What an HPt domain asks of an antibody, one mutation at a time

The target is an HPt domain-containing protein from Marispirochaeta aestuarii, and the binder is an antibody Fv. Every claim about binding here comes from computed structure predictions, not from measurements. Binder residues carry the prefix H: or L: for their chain, target residues have no prefix, and numbering simply runs along each chain shown.

Target: METPFNQSMLQEIYEGDTDLFMELMEMVQNRVFDDMEEIRTLIRRNEHRQLRHKVHQTKSMLVSIAAGPSVSAAENLEAAVREGRDAEYSSLFSSLVFEIRALIAYYKEGNWRSHF

Starting binder, heavy then light chain: VH: DVQLQESGPSLVKPSQTLSLTCSVTGDSVSSDGWSWIRKFPGNRLEYMGYVDKKGKTSYNPSLKSRISITRDTSKNQYYLDLNSVTTEDTATYYCANLRLYYWGQGTLVTVSA VL: DIVLTQSPATLSVTPGNSVSLSCRASQSVGVFLHWYQQKSHESPRLLIKFALALFSGIPSRFSGSGSGTDFTLSINSVETEDFGMYFCQQSYSKPPTFGGGTKLEIK

Trial 1 tests L:F32→Y + L:F50→G on the starting design, the first parent sequence. L:F32, in CDR-L1, packs against I13, Y14, L20 and L24. L:F50, in CDR-L2, covers L20, E23, L24 and M27. Scored the double variant; predicted to be strongly detrimental. Neither new residue can be placed reliably against the target. Glycine has no side chain to replace the phenylalanine and tyrosine adds a polar hydroxyl, so a weakened nonpolar contact is a likely cause, but the pair can't be split.

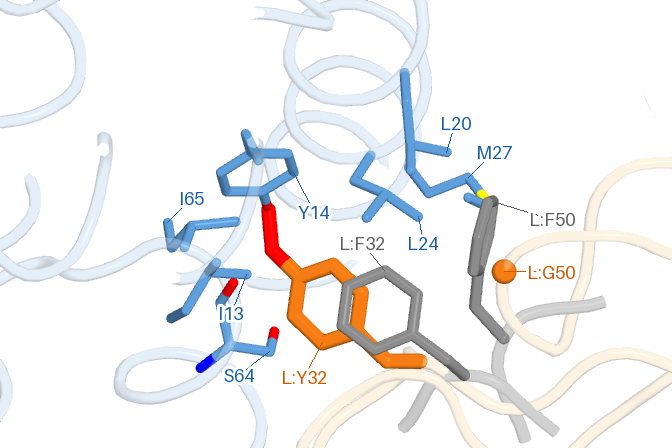
L:F32→Y + L:F50→G, old side chains gray and new ones orange, with target residues including I13, Y14, L20, L24 and M27 in blue. The close-ups each come from a single predicted structure, whose polar contacts are dashed; the text counts only contacts that most of the models share.

Trial 2 tests L:V31→I. This CDR-L1 valine makes only slight contact with L24, S60 and S64. Note: L:V31→I is expected to strengthen the complex with the target, and it joins the parent sequence. The isoleucine now packs against S60, M61 and S64, probably because its slightly larger nonpolar side chain fills more of the space. H:K53 also gains a salt bridge with D19.

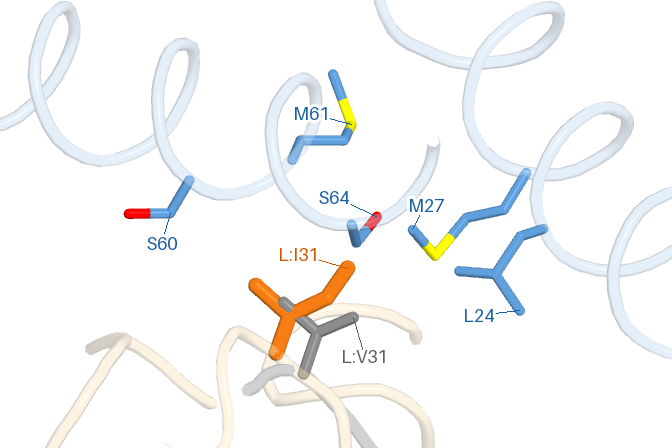
L:V31→I beside L24, M27, S60, M61 and S64.

Trial 3 tests H:Y101→F + L:K94→N. H:Y101, in CDR-H3, lightly touches E23, while L:K94, in CDR-L3, forms a salt bridge with E15. With H:Y101→F + L:K94→N, this binder is predicted to grip the target much worse, so the parent sequence stays. Neither new residue keeps a steady contact, and a new salt bridge from H:R99 to E23 doesn't make up for it. Asparagine carries no charge to offer E15, which may matter, though this trial can't separate the two changes.

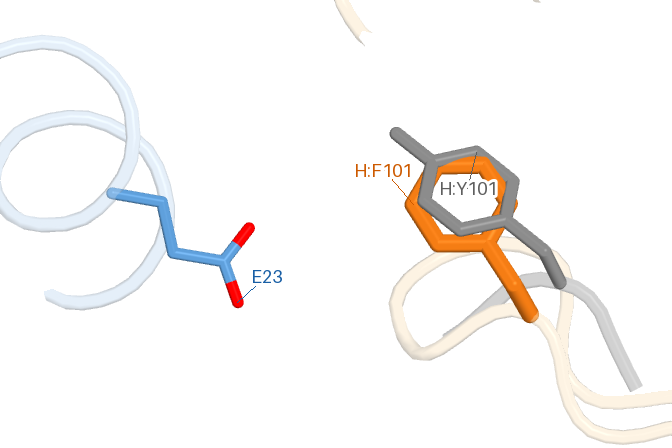
H:Y101→F near E23.

Trial 4 returns to CDR-L1 with L:I31→Y. The isoleucine packs against S60, M61 and S64. When introduced into this binder, L:I31→Y is predicted to impair binding to the target severely, and it is dropped. The tyrosine has no dependable placement. Since isoleucine was predicted to do better than valine here, the spot seems to like some added bulk, but perhaps not a large ring with a hydroxyl.

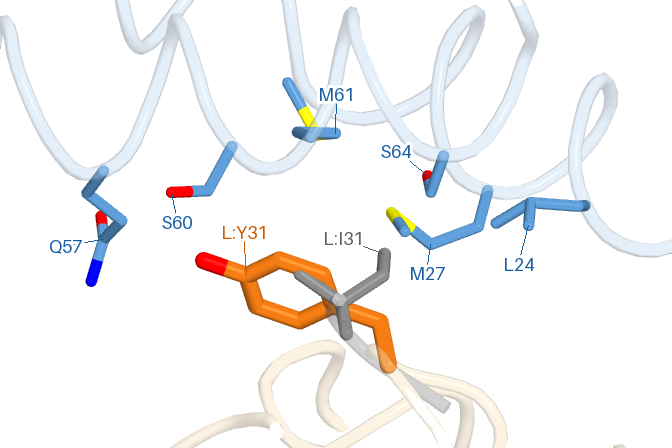
L:I31→Y among L24, M27, Q57, S60, M61 and S64.

Trial 5 tests L:Y92→L. This CDR-L3 tyrosine has no steady contact with the target. Scored the L:Y92→L variant; predicted to be beneficial, so it enters the parent sequence. The leucine makes a slight contact with I13. A nonpolar side chain suits that neighbor, though so light a touch may not be the whole explanation.

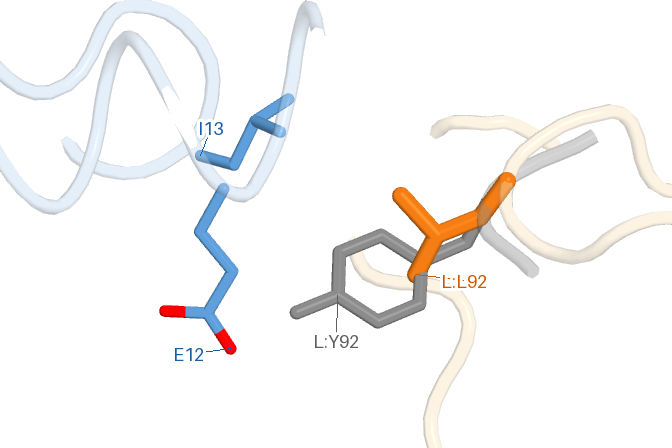
L:Y92→L near E12 and I13.

Trial 6 tests H:K54→S. This CDR-H2 lysine has no steady target contact. Note: H:K54→S is expected to leave the complex with the target about unchanged, and the parent sequence stays. The serine has no steady contact either, which fits the result. Elsewhere, H:R99 comes to pack against D19, without a clear predicted benefit.

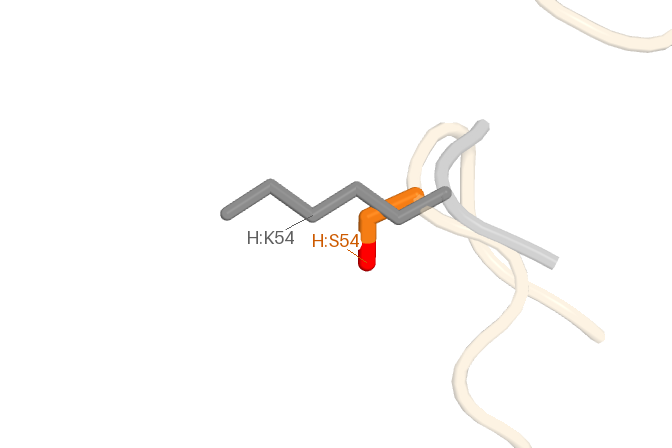
H:K54→S in CDR-H2, with no target residue close enough to be drawn.

Trial 7 tests L:K94→Y, a single change at the CDR-L3 lysine that pairs with E15. With L:K94→Y, this binder is predicted to grip the target far worse, and the lysine is kept. Tyrosine finds no steady contact. It carries no positive charge to balance E15, so the lost salt bridge is the likely reason. This trial isolates position 94, which Trial 3 could not.

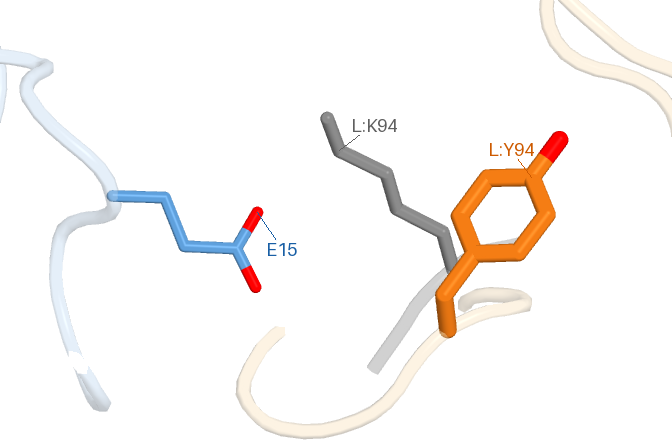
L:K94→Y facing E15.

Trial 8 tests L:L52→F + L:A53→K, neighbors in CDR-L2. L:L52 packs against Q57, and L:A53 against M27. When introduced into this binder, the pair is predicted to impair binding to the target severely, so it is not carried forward. Yet L:F52 packs against M27 and R31, L:K53 still packs against M27, and L:L92 now packs against I13. L:I31 gains a backbone H-bond to S64 but no longer packs against S60. The contacts don't account for so large a predicted loss.

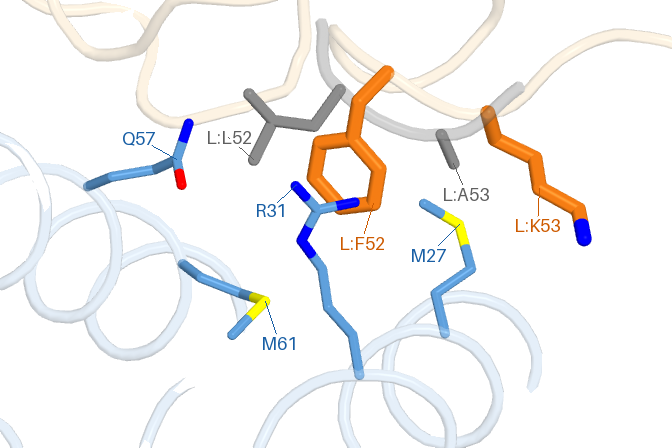
L:L52→F + L:A53→K beside M27, R31, Q57 and M61.

Trial 9 tests L:F50→L + L:L52→I, again in CDR-L2. L:F50 packs against L20, E23, L24 and M27, and L:L52 against Q57. Scored the double variant; predicted to be strongly detrimental, leaving the parent sequence in place. L:L50 loses L20, and L:I52 trades Q57 for M27. L:S67 loses its H-bond to S60, and L:I31 its packing there. New polar contacts from H:Y50 to E15 and H:R99 to D17 don't rescue the prediction. The smaller, non-aromatic side chain at 50 may cover the nonpolar patch less well, but the two changes came together.

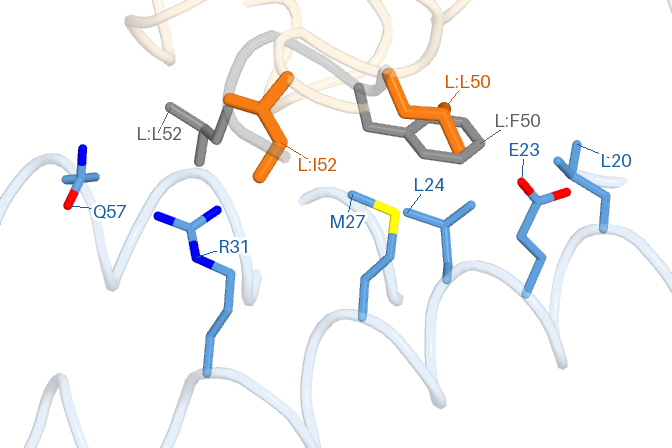
L:F50→L + L:L52→I beside L20, E23, L24, M27, R31 and Q57.

Trial 10 tests L:K49→E. This framework lysine, next to CDR-L2, forms a salt bridge with E23. Note: L:K49→E is expected to weaken the complex with the target greatly, and it is rejected. The binder shifts on the target, and the new glutamate contacts S60, including through an H-bond. L:F50 loses E23, and L:F32 loses L24. Reversing the charge puts a negative group where the partner was also negative, and repulsion probably drives the change.

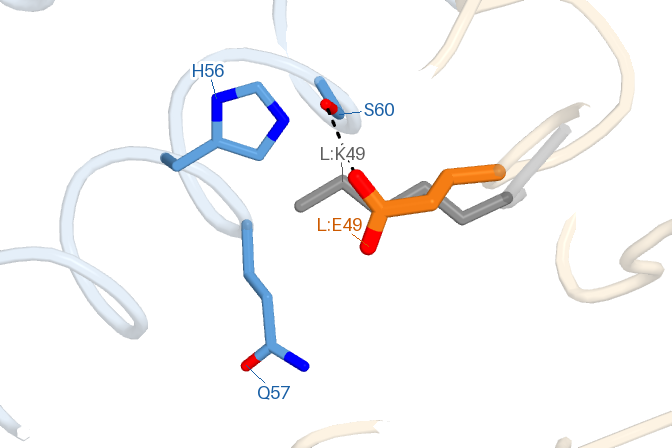
L:K49→E, with the old binder laid onto the new pose, near H56, Q57 and S60.

Trial 11 tests L:G30→L + L:S93→R, one change in CDR-L1 and one in CDR-L3. Neither original residue has a steady target contact. With L:G30→L + L:S93→R, this binder is predicted to grip the target better, and both changes join the parent sequence. L:L30 packs against V63, a sensible match of nonpolar side chains, while L:R93 shows no steady contact yet. The leucine is the more visible contributor, but its share isn't isolated.

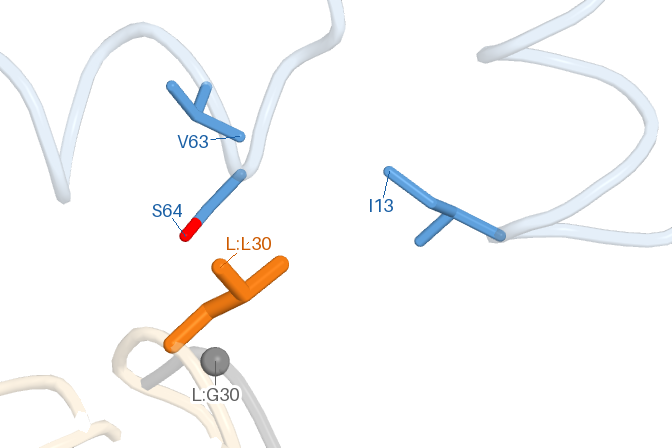
L:G30→L near I13, V63 and S64.

Trial 12 tests H:Y101→F + L:L52→G. In this parent sequence H:Y101 forms an H-bond to E23, and L:L52 packs against R31 and Q57. When introduced into this binder, the pair is predicted to impair binding to the target severely, and the parent sequence stays. H:F101 has no steady contact, and L:G52 keeps only a backbone H-bond to R31. A new salt bridge from L:R93 to E15 doesn't compensate. Phenylalanine lacks the hydroxyl for an H-bond and glycine lacks a side chain for packing, so either change could contribute.

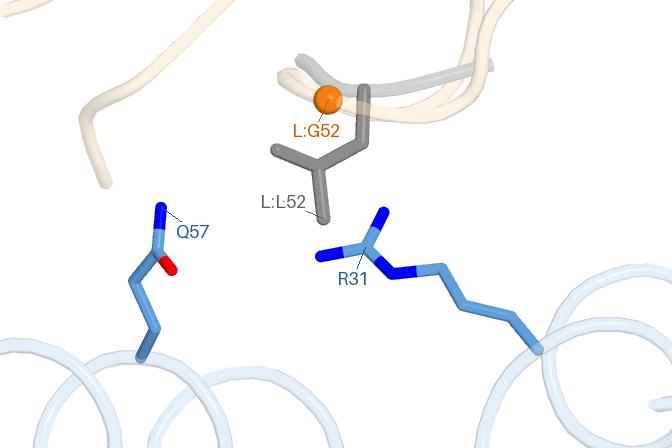
L:L52→G near R31 and Q57.

Trial 13 repeats H:K54→S in the newer parent sequence, where the lysine still has no steady contact. Scored the H:K54→S variant; predicted to be inconsequential, so it isn't adopted. The serine is equally uninvolved, and L:L30 additionally packs against I13. As before, a residue away from the target seems free to change.

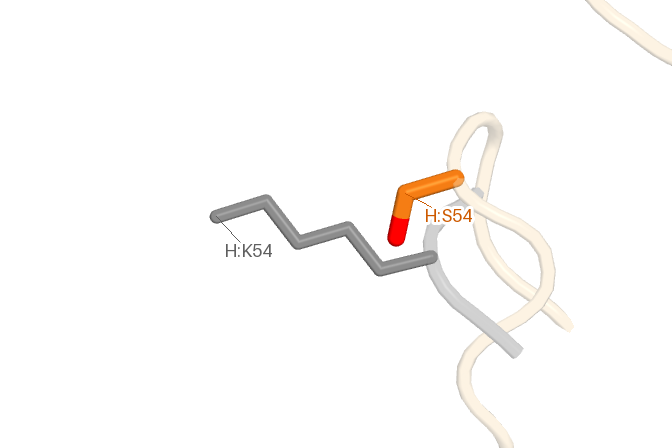
H:K54→S in the newer parent sequence, with no target residue close enough to be drawn.

Trial 14 tests L:L52→F + L:A53→S. L:L52 packs against R31 and Q57, and L:A53 against M27. Note: the pair is expected to leave the complex with the target about unchanged, so the parent sequence stays. L:F52 packs against R31, Q57 and M61, and L:S53 forms an H-bond to R31. Meanwhile L:F32 loses I13 and S64, and L:L30 trades V63 for I13. Gains and losses may roughly cancel. Phenylalanine at 52 is evidently tolerated in this setting, which casts some suspicion on the lysine at 53 in Trial 8, although the parent sequences differ.

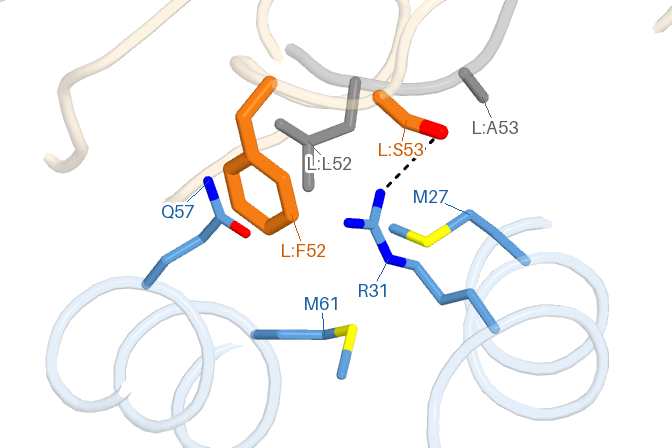
L:L52→F + L:A53→S beside M27, R31, Q57 and M61.

Trial 15 tests H:D52→N + H:K56→S, both in CDR-H2 and both without steady target contact. With H:D52→N + H:K56→S, this binder is predicted to grip the target better, and the pair is carried forward. The new residues still don't touch the target. Instead, H:R99 gains salt bridges with D17 and E23 and packs against L20, while L:L52 loses R31. The contacts don't show how the mutations bring this about, or which one matters.

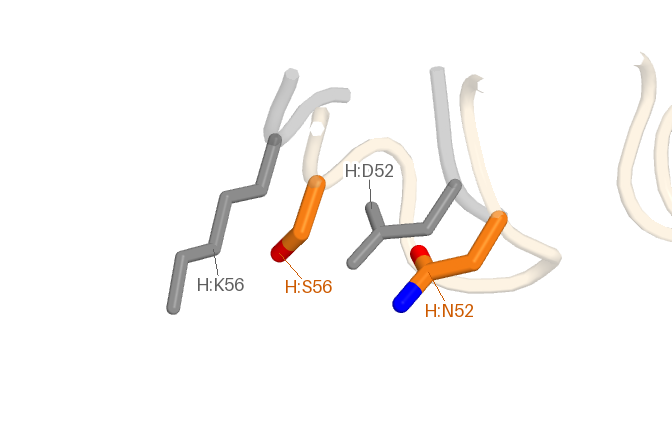
H:D52→N + H:K56→S in CDR-H2, with no target residue close enough to be drawn.

The best design overall is the one from Trial 15, carrying L:V31→I, L:Y92→L, L:G30→L + L:S93→R and H:D52→N + H:K56→S. It is predicted to bind far better than the starting design.

Final binder, heavy then light chain: VH: DVQLQESGPSLVKPSQTLSLTCSVTGDSVSSDGWSWIRKFPGNRLEYMGYVNKKGSTSYNPSLKSRISITRDTSKNQYYLDLNSVTTEDTATYYCANLRLYYWGQGTLVTVSA VL: DIVLTQSPATLSVTPGNSVSLSCRASQSVLIFLHWYQQKSHESPRLLIKFALALFSGIPSRFSGSGSGTDFTLSINSVETEDFGMYFCQQSLRKPPTFGGGTKLEIK

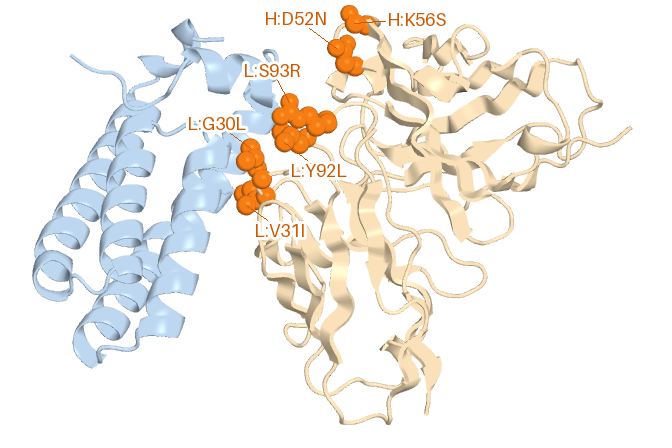
The whole final complex, target pale blue and binder pale orange, with the side chains that differ from the start as orange spheres.

What does this target want from a binder? The predictions favor a nonpolar center ringed by positive charge. In the light chain, phenylalanines at 32 and 50 cover I13, Y14, L20, L24 and M27. Their replacements fared badly, but always in pairs, so keeping them is sensible rather than proven. Position 31 favors isoleucine over both valine and tyrosine. Leucines at 30 and 92 suit the area around I13 and V63, with the credit for L:L30 shared with L:R93.

Around that center, the target's acidic residues call for lysine or arginine. L:K94 pairs with E15 and L:K49 with E23, and single mutations support keeping both. In the final model H:K53 reaches D19, H:R99 reaches D17 and E23, and L:R93 reaches E12. H:Y101 adds an H-bond to E23, though its value was tested only alongside other changes.

The things to avoid are a negative charge at L:49, an uncharged residue at L:94 and tyrosine at L:31. L:52 accepts leucine or, with serine at 53, phenylalanine; glycine and isoleucine appeared only in pairs that did poorly. H:54 looks free to vary, but the gain from H:52 and H:56 is a reminder that residues without target contact can still matter to the prediction.